The target is the bacterial ribonuclease P protein component.

Target sequence: MSVSKRIYTSSFLCFASKNKNPVSEYIISISTKVQKSAVKRNRIKRIIREALRQLLPTLPSPVDCRIFVKKDCSGKKTQDVLKELEVLKTV

Starting binder: SEFFFEDEDFDEKGFDPEKIIKRNSYMMYQEVRERVKMGMTKEEIIDSVLDIMREVLDIFLDEENLEEVLKKIKEYLDSLVDKVMSQ

Here is the predicted structure of the unmutated complex.
């Protein structure tokens, strides 16, 4: 099976591998410890999902990825998050 | 759709150690399997994977809950490493 890759970025800790399923699967996990505001946590999730939507067509194969949000990135733009996650192309 | 997303928000007040272990069990299995292939000892594997799990869970849990969950994860890893090494 595929080898899991552990990825550290400024905002995220990611665990990613090639997926056994024909579609990519992502779990985005965020704690109230990182951001107490539900509105801002929802913004963080939306930014990550939009970045992943743009990234997916560039991946060589479907991935299974756990994304742990380490740091409040609610102030970042989608393109900044996309840059942080570009390493997923190497999975 | 073309892909599957799942979201979770952790509230420190409502943690469940067994659920945390189950959600992370595949990740721990992969980390253990890789380290067995590298030729690490059982003790080295447990310590290394436990350090990873501490880093992950510190994002979500306060210190008291973190230590409780990590104690249970260590027990789980003890059994898991034996299983993987026997394969």
């Amino acid at each position: 099976m595929s080898v899991s890759k552990r990825i550290y970025t400024s905002s995220f800790l990611c665990f990613a591998s090639k997926n056994k399923n024909p579609v990519s699967e992502y779990i985005i996990s965020i704690s109230t410890k990182v951001q107490k505001s539900a509105v801002k946590r929802n913004r963080i999730k939306r930014i990550i999902r939009e970045a992943l939507r743009q990234l997916l067509p560039t991946l060589p194969s479907p991935v299974d990825c756990r994304i742990f949000v380490k740091k409040d990135c609610s102030g970042k733009k989608t393109q900044d998050v996309l840059k942080e996650l570009e390493v997923l192309k190497t999975v | 759709s073309e892909f599957f997303f799942e979201d979770e928000d952790f509230d420190e007040k409502g943690f469940d150690p067994e659920k945390i272990i189950k959600r992370n069990s595949y990740m721990m299995y992969q980390e253990v399997r890789e380290r067995v292939k590298m030729g690490m000892t059982k003790e080295e594997i447990i310590d290394s994977v436990l350090d990873i799990m501490r880093e992950v869970l510190d994002i979500f849990l306060d210190e008291e809950n973190l230590e409780e969950v990590l104690k249970k994860i260590k027990e789980y890893l003890d059994s898991l490493v034996d299983k993987v090494m026997s394969q």

Every structure and outcome described here is a computed prediction, not a measurement made at the bench.

## Mutant 1

Problem: Binder Glu6 makes backbone hydrogen bonds with target Tyr26 and Ile28, while Glu55, in the binder's second helix, packs against and hydrogen-bonds to target Tyr8. What does Glu6→Asp + Glu55→Tyr do?

Solution: The mutant is expected to be a weaker binder than the start, which remains the running best. It has no reliably predicted position on the target, so its contacts are unknown. Aspartate generally suits strands poorly, but either swap could be responsible.

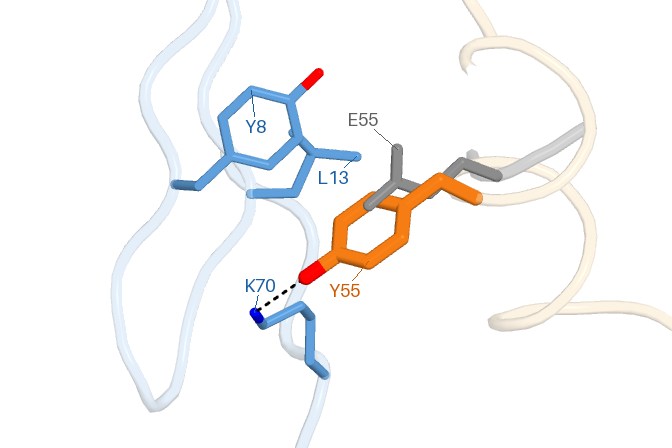
Glu55→Tyr near target Tyr8, Leu13 and Lys70, with the old side chain gray, the new one orange and target residues blue. These views use one predicted model apiece and draw its polar contacts as dashes; the discussion ignores those that don't recur across predictions.

## Mutant 2

Problem: Phe10, on the binder's strand, pairs its backbone with target Ile30 and Thr32, and binder loop residue Glu12 grazes target Lys33. How does Phe10→Met + Glu12→Leu fare?

Solution: The prediction is about level, and the swaps are dropped. Neither new residue keeps a steady contact, and binder Arg23 loses its backbone hydrogen bond to target Arg66. The contacts do not explain why this costs so little.

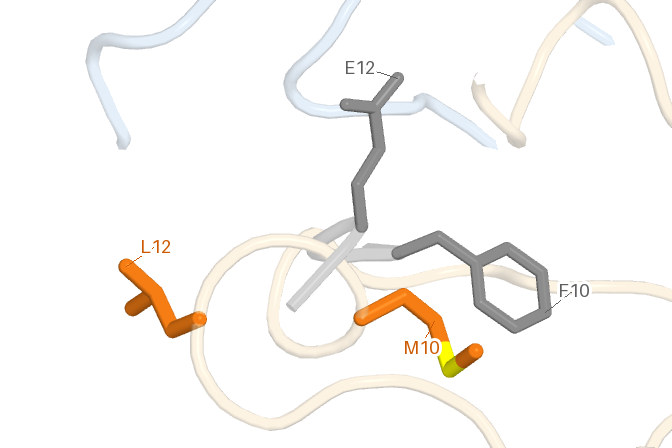
Phe10→Met + Glu12→Leu, with the old binder laid onto the new pose and no target residue close enough to draw.

## Mutant 3

Problem: Glu34, in the binder's first helix, rests against target Val3, and binder Glu55 engages target Tyr8. What follows from Glu34→Lys + Glu55→Gly?

Solution: This mutant comes out behind in the prediction and is set aside. No dependable binding arrangement emerges. Lysine may be unwelcome on so basic a target, and glycine may loosen the helix, but the two effects cannot be separated.

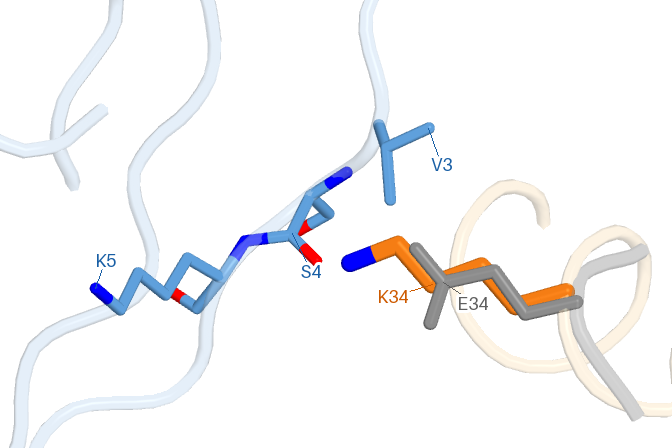
Glu34→Lys laid onto the earlier design's pose, beside target Val3, Ser4 and Lys5.

## Mutant 4

Problem: In the binder's first helix, Asn24 brushes target Arg66 and Phe68, and Glu31 skims target Ser4 and Phe15. What is the effect of Asn24→Asp + Glu31→Asp?

Solution: The predicted effect is neutral, so the running best stands. Asp24 forms a salt bridge with target Arg66, while Asp31 has no stable partner. Binder Glu34 loses target Val3, and binder Glu6 nears the like-charged target Glu25, which may offset the gains.

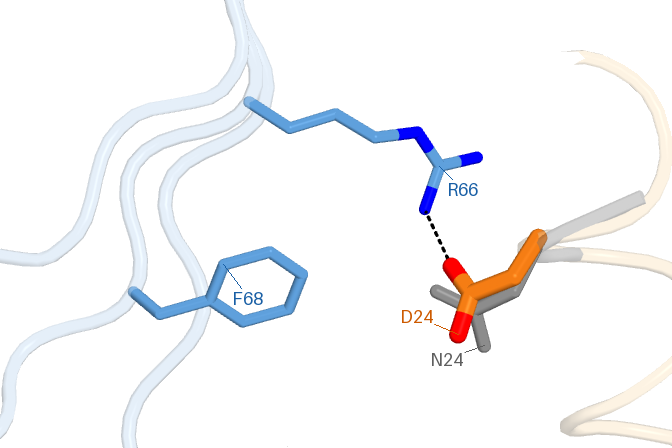
Asn24→Asp beside target Arg66 and Phe68.

## Mutant 5

Problem: Binder strand residue Phe5 lies against target Tyr26, Ile28 and Arg49, and Gln30, in the binder's first helix, just reaches target Ser2 and Ser4. Where does Phe5→Trp + Gln30→Ser land?

Solution: It roughly ties in the prediction and is not kept. Trp5 retains target Tyr26 and Arg49 but loses Ile28, and Ser30 stays at the margin. Binder Glu8 gains a salt bridge to target Arg66. The larger ring seems to find no extra surface to cover.

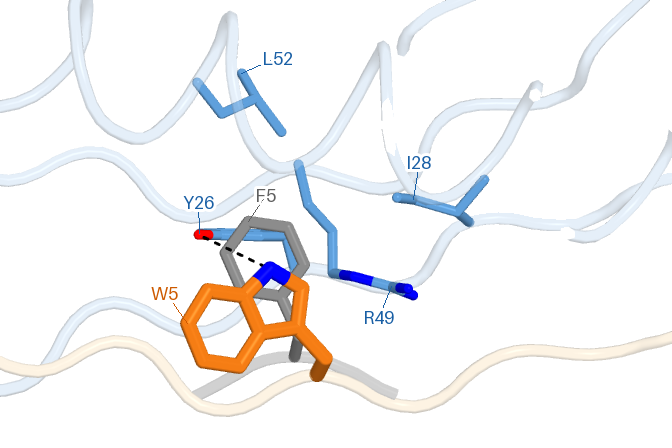
Phe5→Trp among target Tyr26, Ile28, Arg49 and Leu52.

## Mutant 6

Problem: Asp7, on the binder's strand, leans on target Lys45 and forms a salt bridge with target Arg49. What happens with Asp7→Ala?

Solution: Predicted binding is about the same, and Asp7 stays. The binder shifts, placing Ala7 against target Ile30 and Arg41 and binder Phe5 against target Phe68. This new packing may make up for the lost charge pair.

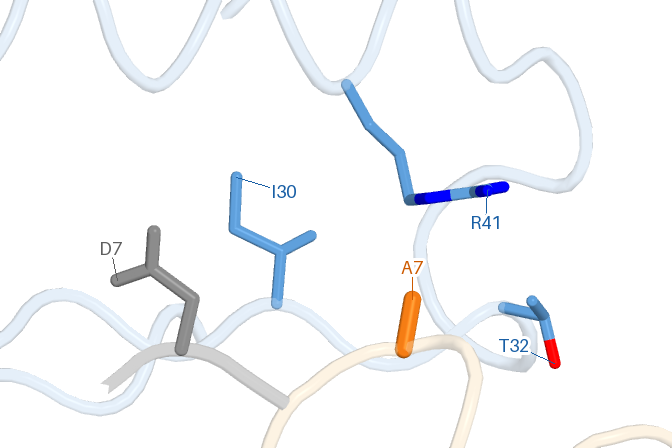
Asp7→Ala near target Ile30, Thr32 and Arg41, with the old binder laid onto the new pose.

## Mutant 7

Problem: Binder Phe3, in the loop before the strand, touches target Ser24 and Leu56. How does Phe3→Leu compare?

Solution: The prediction hardly moves, so the swap is left out. Leu3 contacts target Tyr26, Arg53 and Leu56, and binder Glu2 meets target Val23. This patch appears to accept either an aromatic or an aliphatic hydrophobic side chain.

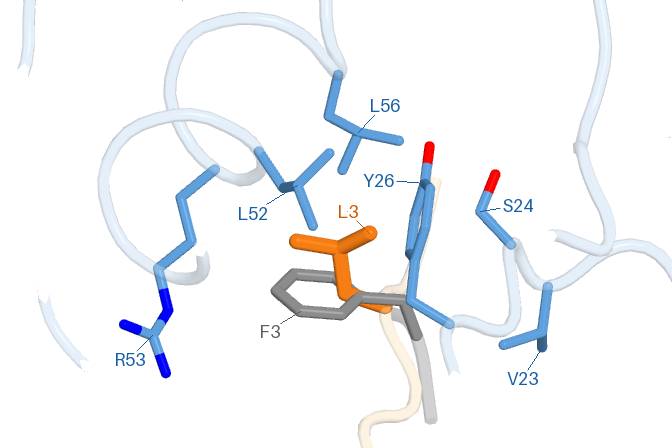
Phe3→Leu with target Ser24, Tyr26, Arg53 and Leu56 among its neighbors.

## Mutant 8

Problem: Binder Gln30 and Glu31 make only glancing contact, the former with target Ser2 and Ser4, the latter with target Ser4 and Phe15. What does Gln30→Leu + Glu31→Leu bring?

Solution: Similar binding is expected, and the start remains the running best. Neither leucine settles on the target, although binder Glu8 gains a salt bridge to target Arg66 and binder Glu34 a hydrogen bond to target Ser4. Hydrophobic side chains presumably offer little without a surface to bury them.

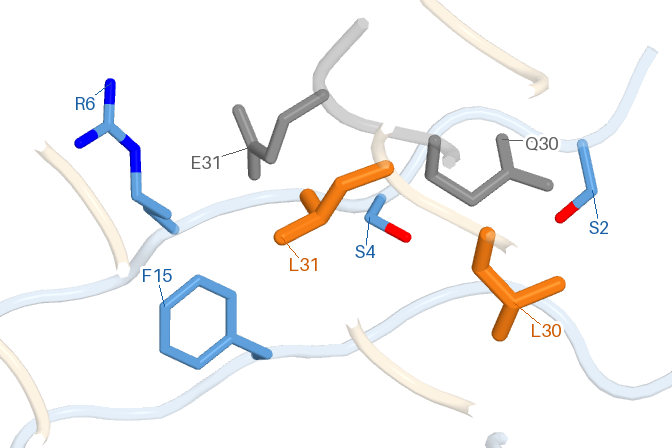
Gln30→Leu + Glu31→Leu near target Ser2, Ser4, Arg6 and Phe15.

## Mutant 9

Problem: Binder Glu6 pairs with the backbone of target Tyr26 and Ile28, and binder Glu31 lightly touches target Ser4 and Phe15. What comes of Glu6→Val + Glu31→Phe?

Solution: The predicted effect is neutral, and neither swap is retained. The binder repositions: Val6 makes backbone hydrogen bonds to target Ser29 and Arg66 and touches Phe68, while Phe31 grazes target Val3. Binder Phe3 and Phe4 take over from Met27 on target Phe15, so one fit seems to be traded for a comparable one.

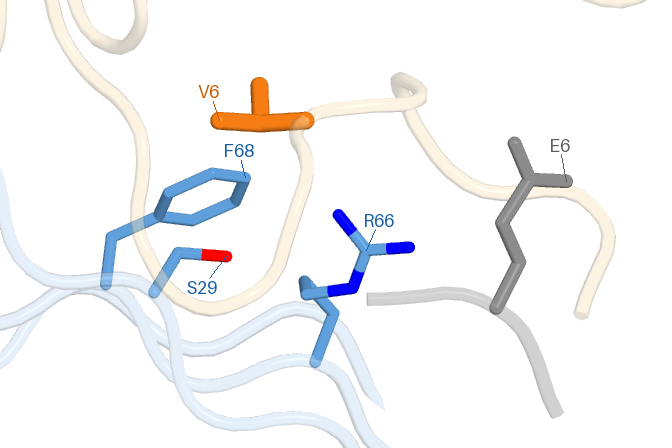
Glu6→Val near target Ser29, Arg66 and Phe68, with the old binder laid onto the new pose.

## Mutant 10

Problem: Binder Phe5 packs against target Tyr26, Ile28 and Arg49. What is the effect of Phe5→Gly?

Solution: The mutant is expected to be a stronger binder and becomes the running best. Gly5 only brushes target Tyr26. Farther off, target Arg6 exchanges packing with binder Ile52 for a salt bridge with binder Asp51, though binder Arg33 approaches the like-charged target Lys20. Local contacts do not explain the gain; perhaps removing the ring lets the rest of the binder settle differently.

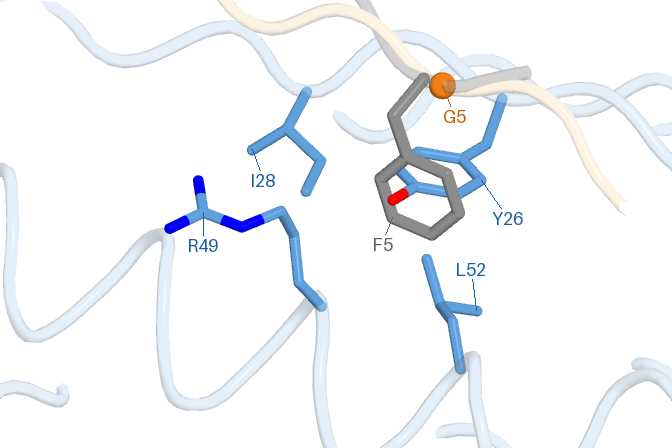
Phe5→Gly among target Tyr26, Ile28, Arg49 and Leu52.

## Mutant 11

Problem: With Gly5 in place, binder Glu6 still pairs with target Tyr26 and Ile28. How does Glu6→Leu fare?

Solution: The predicted effect is negative, so Glu6 stays. Leu6 packs against target Ile27 but gives up the backbone pairing. Binder Met27 also loses target Phe15, and binder Asp51 its salt bridge to target Arg6. The added packing probably cannot repay these losses.

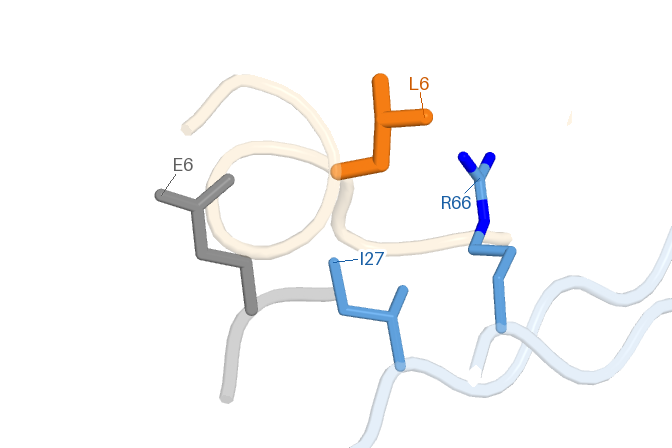
Glu6→Leu near target Ile27 and Arg66, with the old binder laid onto the new pose.

## Mutant 12

Problem: Binder Glu34 touches target Met1 and Val3. Binder Glu55 lies against target Arg6 and Tyr8, with a salt bridge to the first and a hydrogen bond to the second. What does Glu34→Met + Glu55→Leu do?

Solution: It comes out behind in the prediction and is discarded. Met34 keeps only target Met1, Leu55 merely packs against target Arg6, and binder Phe10 loses its backbone bond to target Thr32. Leucine's inability to make polar side-chain bonds is a plausible cause, although Met34 may contribute.

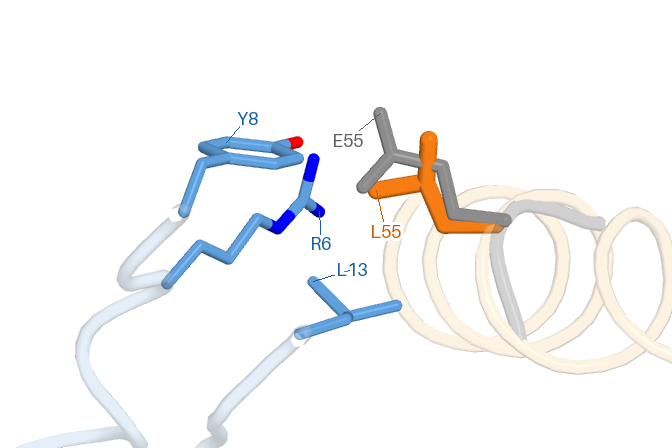
Glu55→Leu beside target Arg6, Tyr8 and Leu13.

## Mutant 13

Problem: Binder strand residue Glu8 pairs with the backbone of target Ile28 and Ile30, and touches and hydrogen-bonds to target Ser29. Phe60, in the binder's second helix, covers target Ser29, Ser31 and Phe68. Where does Glu8→Ile + Phe60→Leu land?

Solution: It comes out far ahead in the prediction, and both swaps join the running best. Ile8 preserves the pairing and adds packing against target Ile27. Leu60 still touches target Ser31 and Phe68 and gains a backbone hydrogen bond to Ser31, while binder Glu12 now hydrogen-bonds to target Thr32 and Lys33. Isoleucine's preference for strands and leucine's smaller bulk may allow a closer fit, but neither swap can be credited alone.

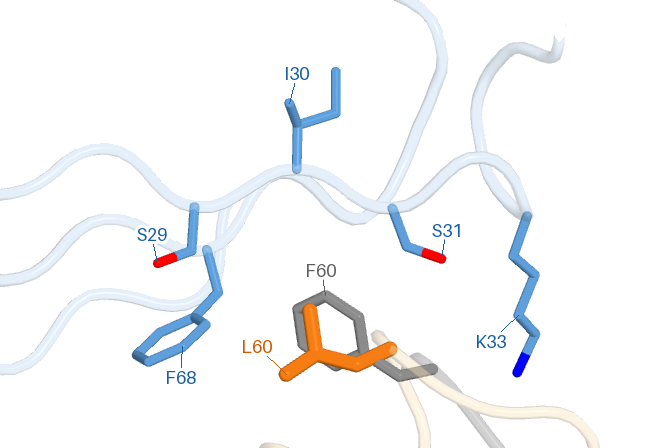
Phe60→Leu among target Ser29, Ile30, Ser31, Lys33 and Phe68.

## Mutant 14

Problem: In the running best, binder Gln30 has no lasting contact with the target. What happens with Gln30→Lys?

Solution: Predicted binding is essentially unchanged, and Gln30 stays. Lys30 hydrogen-bonds to target Ser17 and forms a salt bridge with target Asp64, but the binder's own Tyr26 leaves target Arg66. That loss, or the cost of stripping water from charged groups, may cancel the benefit.

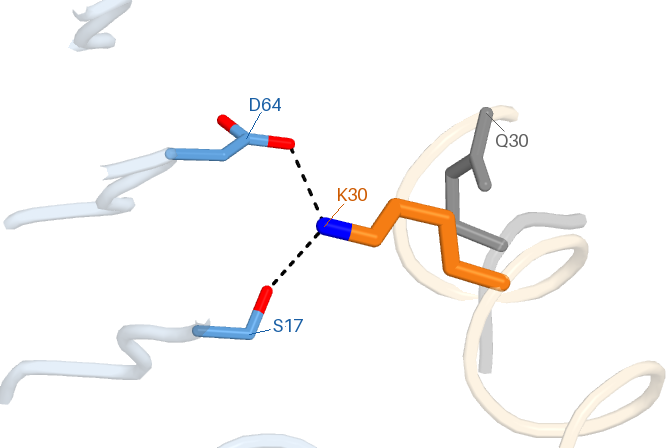
Gln30→Lys beside target Ser17 and Asp64.

## Mutant 15

Problem: Binder Asp7 touches target Lys45 and pairs its charge with target Arg49. Met27, in the binder's first helix, lies against target Phe15, Arg66 and Phe68. How does Asp7→Glu + Met27→Phe compare?

Solution: The predicted effect is positive, and both swaps are carried forward. Glu7 keeps the old contacts and also reaches target Ile28, while Phe27 holds target Phe15 and Arg66 but not Phe68. Binder Gln30 gains a hydrogen bond to target Arg66, and binder Met38 meets target Val3. The longer acid, a ring suited to aromatic and cationic neighbors, or both may account for the gain.

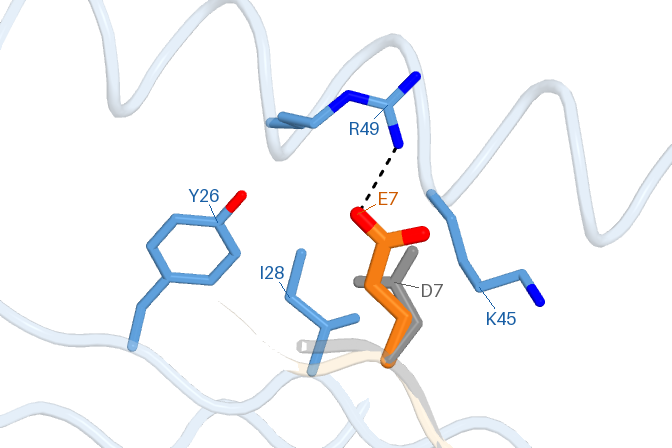
Asp7→Glu among target Tyr26, Ile28, Lys45 and Arg49.

## Mutant 16

Problem: Binder Glu6 continues to pair with the backbone of target Tyr26 and Ile28. What follows from Glu6→Gln?

Solution: The mutant draws level in the prediction and is not adopted. Gln6 keeps the pairing and adds contact with target Ile27. Taken with the leucine swap, this suggests that backbone pairing matters more here than negative charge.

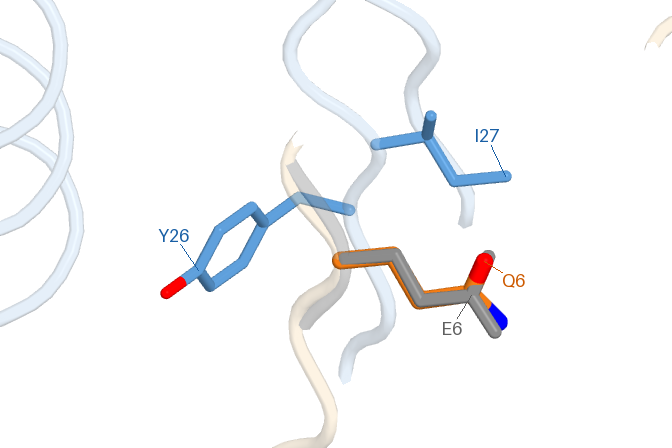
Glu6→Gln beside target Tyr26 and Ile27.

## What the predictions favor

The overall best design carries Phe5→Gly + Asp7→Glu + Glu8→Ile + Met27→Phe + Phe60→Leu. It is expected to be a far stronger binder than the start, and its interface is predicted with confidence.

Final binder: SEFFGEEIDFDEKGFDPEKIIKRNSYFMYQEVRERVKMGMTKEEIIDSVLDIMREVLDILLDEENLEEVLKKIKEYLDSLVDKVMSQ

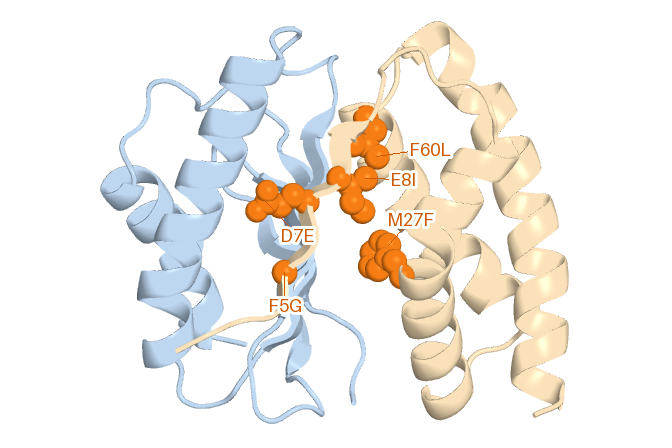
The whole final complex, with the target pale blue, the binder pale orange and side chains that differ from the start as orange spheres.

The predictions favor a binder strand whose positions 4, 6, 8 and 10 pair with the target backbone from Tyr26 to Thr32. Along it, they favor glycine over phenylalanine at 5, glutamate or glutamine at 6, and acids at 7 and 9 facing target Arg41, Lys45 and Arg49, although alanine at 7 is tolerated in a shifted pose.

In the binder's helices, the favored pattern is hydrophobic side chains at 27, 52, 56, 59 and 60 around target Phe15 and Phe68, with acids at 51 and 55 by target Arg6. Binder Ile8 with Leu60, and Glu7 with Phe27, are supported only as pairs.

The predictions discourage leucine at binder position 6 and suggest caution at Glu55: every mutant replacing it falls behind, though each also carries another swap. Hydrophobic swaps at binder positions 30 and 31 bring no predicted gain in the combinations tried, and a new salt bridge does not guarantee one.